# Antibody Fv substitutions at the surface of a DUF1491 protein

The binder, an antibody Fv, covers a patch of β-strands, a neighboring helix and several loops on a DUF1491 family protein from Rhodobacterales. This surface mixes aromatic, aliphatic and charged side chains.

Target sequence: MNVRITTEFWISAYRKRLQLLEIPAFVVKKGDDTAGSILIKLNRLDGNAELFHRTLNENFDREWTLFSAASETEIDNTITQQLKFDADLWVLEVEDKNGRHLLDDKSLNA

Starting Fv: VH: EVQLQQSGAELVKPGASVKLSCKASGYFFLFDAMHWVKQRPGRGLEWIGRIQLHNGKTKYNLKFKSKATLTVDKPSSTAYMQLSSLTSEDSAVYYCAREHNSDKRPFDYWGQGTTLTVSS VL: QAVVTQESALTTSPGETVTLTCRSSTGAITDKNIVNWVQEKPRHLFTGLIGGDNYRIPGVPARFSGSLIGNKAALTITGAQTEDEAIYFCALLTKKQIVFGGGTKLTVL

Predicted structure:
């Protein structure tokens, strides 16, 4: 018996949470609906961005981890490199000057 | 195509140290973690530890915490494991194995293994 | 200290369905656990088959599936092929470490 949240369902729930706070979020690349990996680009709208990915923490639970904070151009280059090698990858862009990405909301990670 | 190329066989004396390497190609190395695994005949597989490649954070099996040191060289896309104070119990085949950026793909790709022989 | 136990050997025939199991000495394996399945073929050729949440790793044939059966994790090969003859390991991710089972040698005759 395999009851689990698909990647597509997680993406939908995440986007709805952002929408409720009027934070724009865009699917830049659609990946595998069931088990695709996810990159979240937070665009600060000042030429800088932050890139988040999900890793296993010290207890082997999923957590969102900041991979890099850099210029938007550098972040976009990193995304482009990963897309060459992972066709299952989802990429979302979240736009907020105040950095509200909501990835620290535990209800999204449960 | 994802490839993990490990360093060649090592023959070393007890008490020495050795540094094994695992060079990654065919993917964006830094999003992932790397695991190290020991295989001895009749003893199965033992997990040694894990290193998160972009930040160097490690977690070790307690059994190996004073034996193994995991590091990464980001420019060369190479993970390393140093084994210290070698004894005959360290003779084994050692593998690196990729954890691809989620709990859904731990151990998806493995290196070919490095044979270590500790002999007097 | 957890011990993960697998059948030491199983024999099947081409086209048959075979199920390998994986159990933990510390308790039931549930959907809260992360279990992986790995195949070892001759000359130390290891490949991942099944990841967390019974996810079949891309490129792995559809005849391989993971599941929970009672208190155990299971790997099922539906319609075994002669090339499936190999050693199969499960790995249980605990809060402290990763524990491998002893491996199951599958023979396909």
């Amino acid at each position: 018996m395999n009851v689990r949240i698909t990647t597509e369902f997680w993406i939908s729930a995440y986007r709805k949470r952002l929408q409720l706070l009027e934070i724009p979020a865009f699917v830049v690349k659609k990946g595998d609906d069931t088990a695709g990996s996810i990159l979240i680009k937070l665009n600060r709208l000042d030429g800088n961005a932050e890139l988040f990915h999900r890793t296993l923490n010290e207890n082997f639970d999923r957590e969102w981890t900041l991979f890099s904070a850099a210029s938007e151009t550098e972040i976009d280059n990193t995304i482009t490199q990963q897309l060459k090698f992972d066709a299952d990858l989802w990429v979302l862009e979240v736009e907020d000057k105040n950095g509200r990405h909501l990835l620290d909301d535990k209800s999204l990670n449960a | 195509e994802v490839q993990l190329q490990q360093s060649g066989a090592e023959l070393v004396k007890p008490g020495a140290s050795v540094k094994l390497s695992c060079k990654a190609s065919g993917y964006f190395f830094l999003f992932d973690a790397m695991h190290w695994v020991k295989q001895r005949p009749g003893r199965g597989l033992e997990w040694i530890g894990r290193i998160q490649l972009h930040n160097g954070k490690t977690k070790y099996n307690l059994k190996f915490k004073s034996k193994a040191t995991l590091t990464v060289d980001k420019p060369s896309s190479t993970a390393y494991m140093q084994l210290s104070s070698l004894t005959s119990e360290d003779s084994a085949v050692y593998y690196c194995a990729r954890e691809h950026n989620s709990d859904k793909r731990p151990f998806d790709y493995w290196g070919q293994g490095t044979t270590l022989t500790v002999s007097s | 200290q957890a011990v993960v136990t697998q059948e030491s050997a199983l024999t099947t025939s081409p086209g048959e369905t075979v199920t390998l199991t994986c159990r933990s000495s510390t308790g039931a394996i549930t959907d809260k656990n992360i279990v992986n399945w790995v195949q070892e073929k001759p000359r130390h050729l290891f490949t991942g088959l099944i990841g967390g949440d019974n996810y079949r790793i891309p490129g792995v044939p559809a005849r391989f599936s993971g599941s929970l059966i009672g208190n155990k994790a299971a790997l099922t090969i539906t319609g075994a092929q002669t090339e499936d003859e190999a050693i199969y390991f499960c790995a249980l991710l605990t809060k402290k470490q990763i524990v491998f089972g002893g491996g199951t040698k599958l023979t396909v005759l």

Binder residues are marked HC (heavy chain) or LC (light chain), and unmarked residues belong to the target. Numbering is sequential along each chain. All structures and outcomes are computed estimates that await experimental testing. Each trial modifies the best design so far, called the reference, and is compared with it.

## Trial 1. LC Asn54Ser

Serine replaces LC Asn54, a CDR-L2 residue that only grazes Arg4. Predicted affinity is essentially unchanged, and the starting design remains the reference. The serine makes no persistent contact, suggesting a peripheral position.

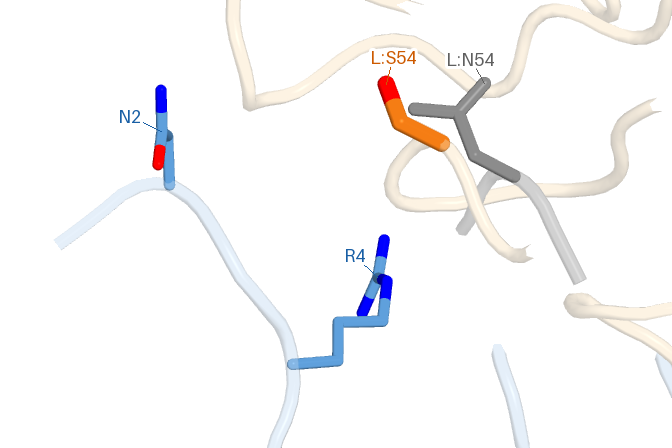
LC Asn54Ser near Asn2 and Arg4, with the old side chain gray, the new one orange and target residues blue. In every panel, a dashed line is a polar contact in that particular model; some don't hold up in repeat predictions, and the text doesn't count them.

## Trial 2. HC Gly26Ile, HC Tyr27Ser, LC Asp53Tyr

HC Tyr27 rests on the helical Phe85, which HC Gly26 brushes, while LC Asp53 lies against Arg4 and hydrogen-bonds to it through the binder backbone. The variant is far inferior by the score and is discarded. Its pose cannot be modelled reliably, so contacts do not identify a cause.

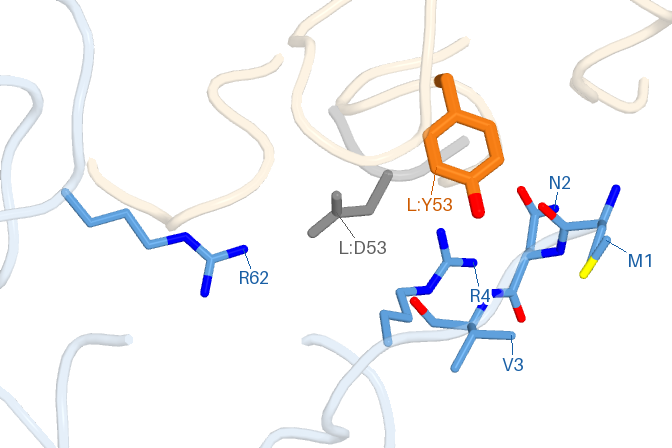
LC Asp53Tyr, superimposed on the reference pose, with Met1 to Arg4 and Arg62.

## Trial 3. HC Gly26Ser, HC Phe31Trp, LC Ile98Pro

HC Phe31 nestles among Leu39, Leu51, His53, Phe67, Thr78 and Gln82. HC Gly26 borders Phe85, and LC Ile98 contacts Phe60. The combination is computed to be neutral and is not kept. Serine and proline preserve their predecessors' contacts, while tryptophan loses Leu51 and Thr78, so its larger ring appears to add little.

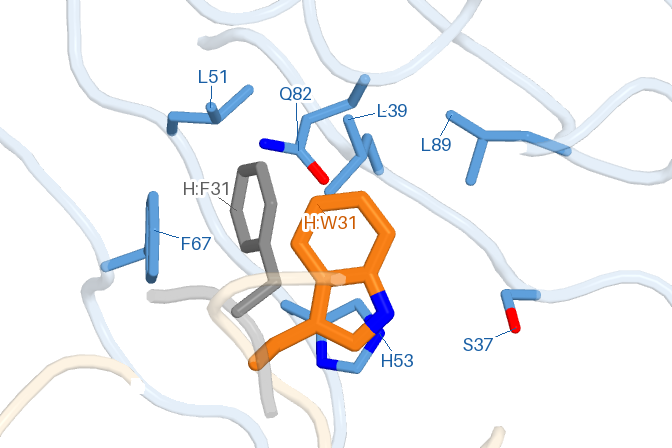
HC Phe31Trp with Leu39, Leu51, His53, Phe67 and Gln82.

## Trial 4. LC Leu93Phe, LC Gln97Gly

In CDR-L3, LC Leu93 presses against the loop residue Phe60, which LC Gln97 scarcely reaches. Predicted affinity is higher, and both substitutions enter the reference. The phenylalanine spans Leu56 and Phe60, while the glycine stays marginal. Broader hydrophobic coverage is a plausible reason, although neither substitution is tested alone.

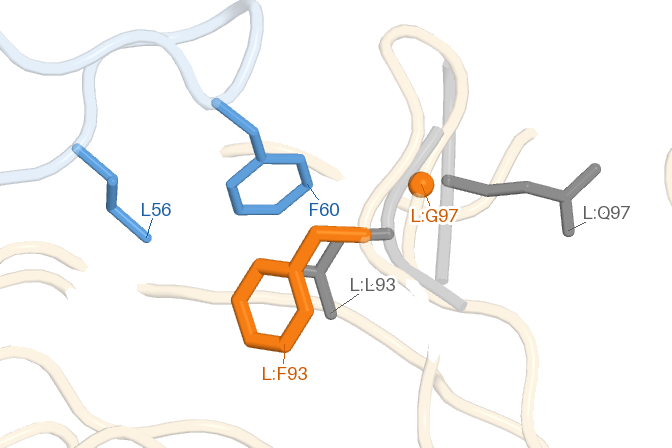
LC Leu93Phe and LC Gln97Gly with Leu56 and Phe60.

## Trial 5. HC Arg50Lys

HC Arg50, in CDR-H2, hydrogen-bonds to the Leu56 backbone and leans on Phe60. The substitution is expected to hurt and is dropped. Lysine keeps the charge and the hydrogen bond but misses Phe60, suggesting that arginine's flat guanidinium group supplies useful packing.

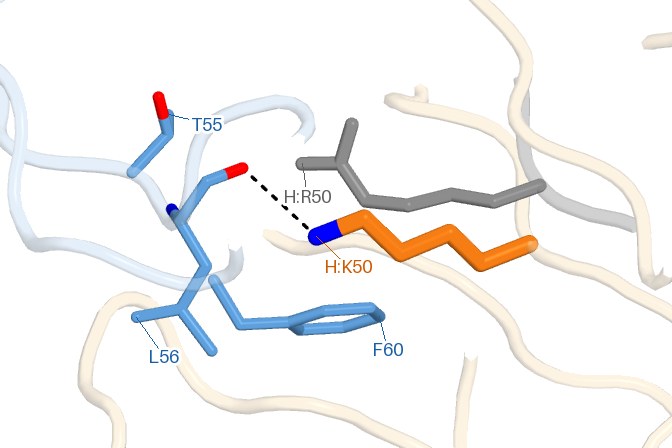
HC Arg50Lys with Thr55, Leu56 and Phe60.

## Trial 6. HC Leu30Met, LC Gly97Leu

HC Leu30 contacts the strand residue Phe67, and LC Gly97 sits at the fringe of Phe60. By the score, the variant is about level with the reference, which stands. Both contacts persist, and methionine apparently serves as a comparable nonpolar partner for Phe67.

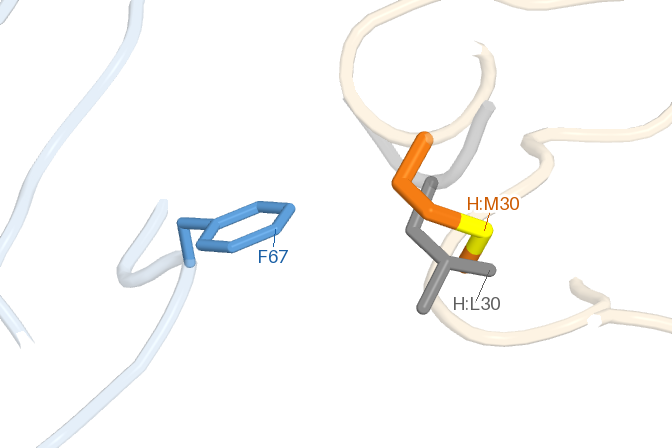
HC Leu30Met with Phe67.

## Trial 7. HC Gly26Tyr, LC Asn33Asp, LC Lys95Leu

HC Gly26 skims Phe85, LC Lys95 lightly meets Glu58 and Asn59, and LC Asn33 has no stable target contact. The set is computed to be strongly unfavorable and is rejected. No dependable pose emerges, leaving the cause unresolved. A bulky residue at HC position 26 is one candidate, since trial 2 shares that feature and the small serine is tolerated.

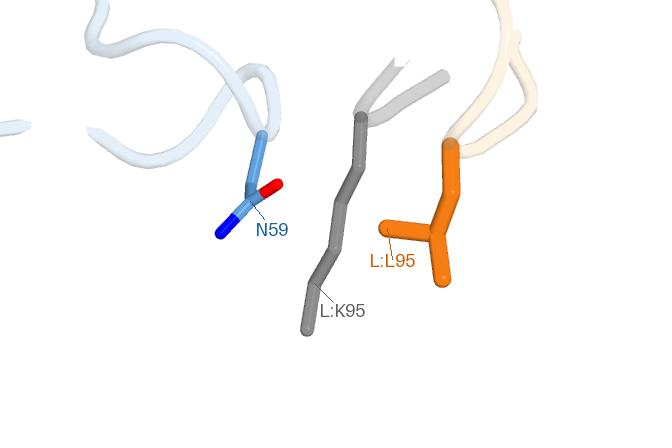
LC Lys95Leu with Asn59.

## Trial 8. HC Phe28Ser, HC Asp103Lys

HC Phe28 covers Phe67, Thr78 and Gln81, and HC Asp103, in CDR-H3, forms a salt bridge with Arg62. Predicted affinity is much lower, so the reference is retained. Serine trades the aromatic packing for a hydrogen bond to Gln82. Lysine bonds to the Ile5 backbone but puts a positive charge beside Arg62. Either change could account for the loss.

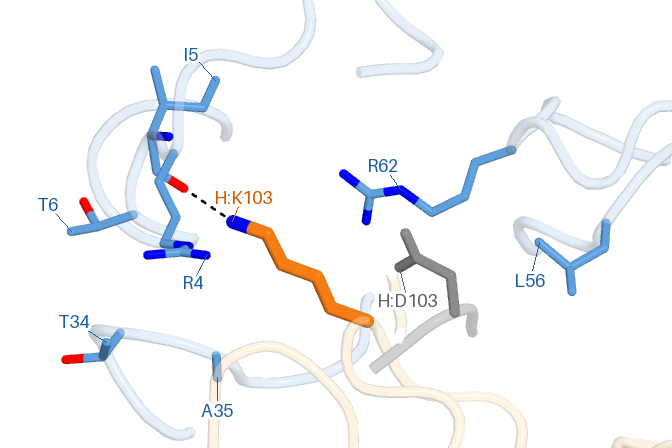
HC Asp103Lys with Arg4, Ile5 and Arg62.

## Trial 9. HC Asp103Glu, HC Lys104Arg, HC Pro106Asn

Within CDR-H3, HC Asp103 pairs with Arg62, HC Lys104 rests on Ala35 near that same arginine, and HC Pro106 makes no lasting contact. The variant is superior by the score and becomes the reference. Glutamate forms salt bridges with both Arg54 and Arg62, and its backbone hydrogen-bonds to Arg4 and Arg62. HC Arg104 keeps the Ala35 contact, and HC Asn106 remains unengaged. The richer polar network may outweigh the light chain's lost packing on Leu56, but the three contributions cannot be separated.

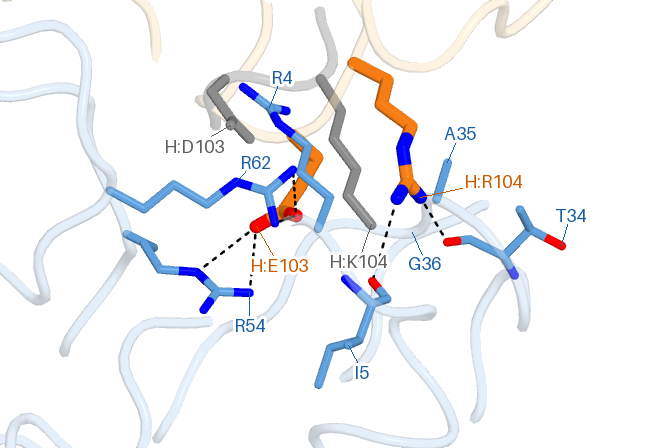
HC Asp103Glu and HC Lys104Arg with Arg4, Ala35, Arg54 and Arg62.

## Trial 10. HC Glu103Asp, HC Arg104Tyr, LC Ile98Thr

HC Glu103 bridges Arg54 and Arg62, HC Arg104 contacts Ala35, and LC Ile98 now only brushes Phe60. Together the substitutions are expected to hurt greatly, and none is kept. Aspartate retains both salt bridges but loses the hydrogen bond to Arg4, tyrosine lies against Arg4 and Ala35, and threonine leaves Phe60. The binder also shifts, drawing HC Phe28 and HC Phe31 off Thr78, so the penalty may reflect a poorer overall fit.

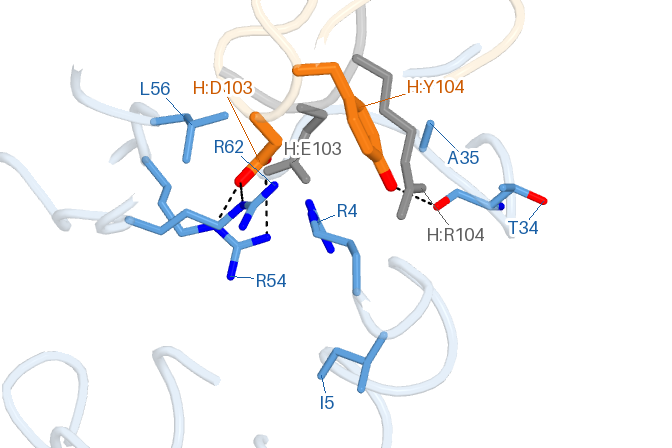
HC Glu103Asp and HC Arg104Tyr with Arg4, Ala35, Arg54 and Arg62.

## Trial 11. LC Phe93Trp

In the current reference, LC Phe93 no longer touches the target consistently. Tryptophan is computed to be favorable and is carried forward. It contacts both Leu56 and Phe60, probably because the larger indole reaches across a gap that phenylalanine leaves open. Here the gain belongs to a single substitution.

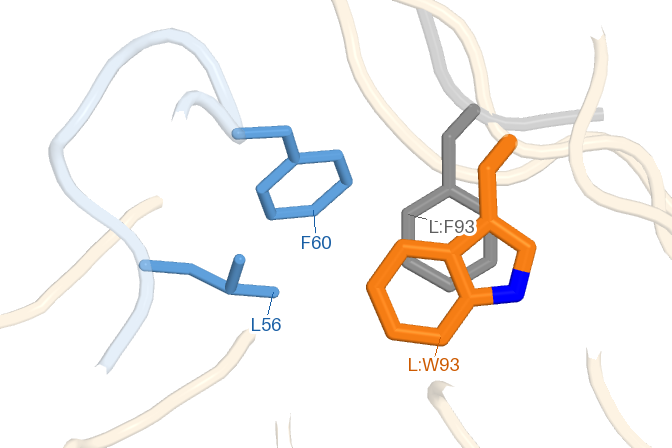
LC Phe93Trp with Leu56 and Phe60.

## Trial 12. HC Tyr27Phe, HC Ser102Arg, LC Thr94Ala

HC Ser102 hydrogen-bonds to the Arg54 backbone and fits against Thr55 and Leu56. HC Tyr27 contacts Phe85, and LC Thr94 grazes Phe60. Predicted affinity is far lower, and the variant is set aside. HC Arg102 exchanges the Arg54 bond for a main-chain bond with Leu56, while the other two positions keep their contacts. The Fv moves and loses packing on Phe67 and Thr78, possibly because arginine is too large for the serine's site.

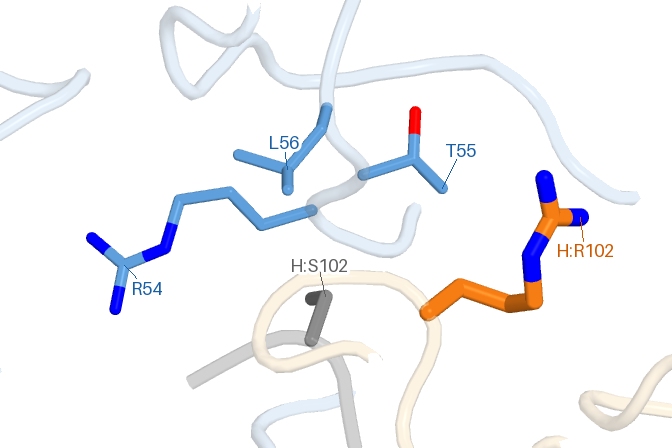
HC Ser102Arg with Arg54, Thr55 and Leu56.

## Trial 13. HC His54Pro

HC His54, in CDR-H2, hydrogen-bonds to His53 and sits against both it and Phe67. Proline is inferior by the score and is not adopted. It retains only a faint contact with Phe67, and HC Phe31 loses Leu51 and Phe67. The imidazole thus seems both to engage the strands and to support nearby packing.

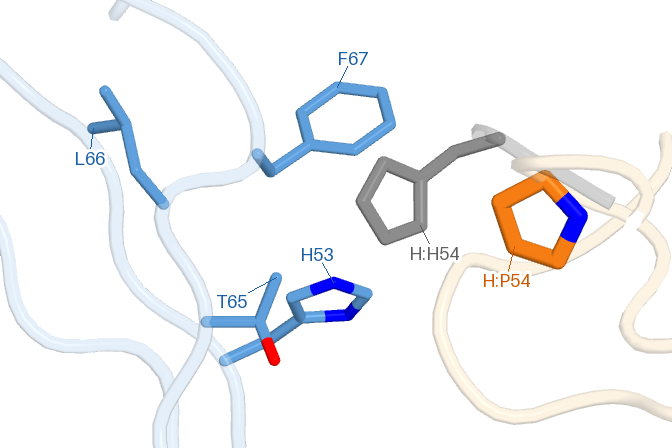
HC His54Pro with His53, Thr65, Leu66 and Phe67.

## Trial 14. HC Ser102Asn

Asparagine replaces HC Ser102, which lies along the strand from Arg54 to Leu56. No appreciable change in affinity is predicted, so serine stays. Asparagine preserves the bond to the Arg54 backbone and moves its packing onto that residue, suggesting that either compact polar side chain suffices.

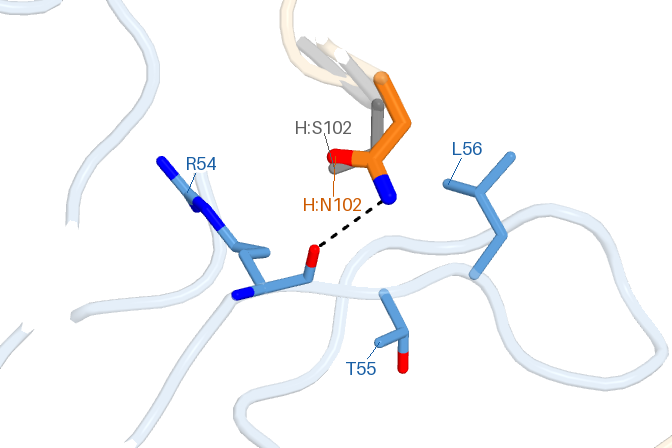
HC Ser102Asn with Arg54, Thr55 and Leu56.

## Trial 15. HC Arg105Pro

HC Arg105 contacts Leu56 and hydrogen-bonds to the Phe60 backbone, with its charge near Arg62. The substitution is expected to help and joins the reference. Proline fits against Met1 and Leu56, and the adjacent HC Arg104 gains hydrogen bonds to the Val3 and Ile5 backbones. Reduced charge repulsion and a stiffer CDR-H3 may both contribute.

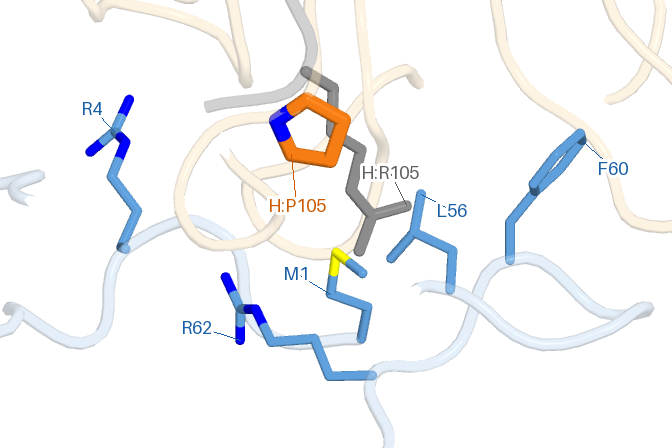
HC Arg105Pro with Met1, Leu56, Phe60 and Arg62.

## The resulting design

The trial 15 variant is the best overall, with a confidently modelled interface and much higher predicted affinity than the start. It carries HC Asp103Glu, HC Lys104Arg, HC Arg105Pro, HC Pro106Asn, LC Leu93Trp and LC Gln97Gly.

Final Fv: VH: EVQLQQSGAELVKPGASVKLSCKASGYFFLFDAMHWVKQRPGRGLEWIGRIQLHNGKTKYNLKFKSKATLTVDKPSSTAYMQLSSLTSEDSAVYYCAREHNSERPNFDYWGQGTTLTVSS VL: QAVVTQESALTTSPGETVTLTCRSSTGAITDKNIVNWVQEKPRHLFTGLIGGDNYRIPGVPARFSGSLIGNKAALTITGAQTEDEAIYFCALWTKKGIVFGGGTKLTVL

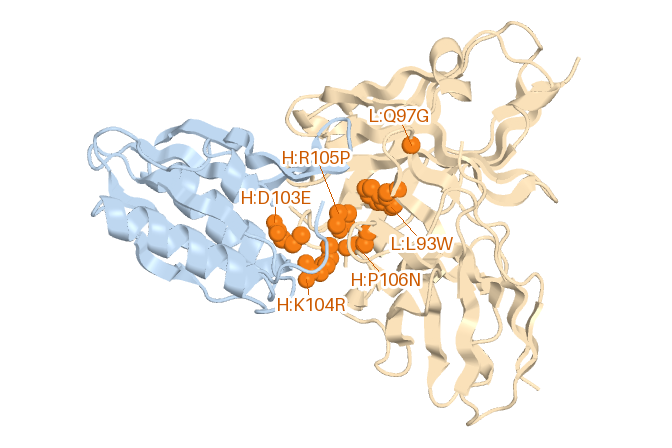
The final complex, with the target pale blue, the binder pale orange and side chains that differ from the start as orange spheres.

## What the target wants from a binder

The predictions favor covering two hydrophobic patches. Leu56 and Phe60 suit a large aromatic at LC position 93, supported by HC Arg50. Across the strands and helix, HC Tyr27, HC Phe28, HC Leu30 and HC Phe31 supply nonpolar packing, while HC His54 hydrogen-bonds to His53.

In CDR-H3, the favored pattern is a compact hydrogen-bond donor at HC position 102, an acidic HC Glu103 facing Arg54 and Arg62, HC Arg104 bonding to the target backbone, and an uncharged HC Pro105.

Single substitutions argue against lysine at HC position 50 and proline at HC position 54. Less certainly, because the changes occur in combination, the predictions disfavor bulky residues at HC positions 26 and 102, removal of the CDR-H1 aromatic rings, and added positive charge beside Arg62.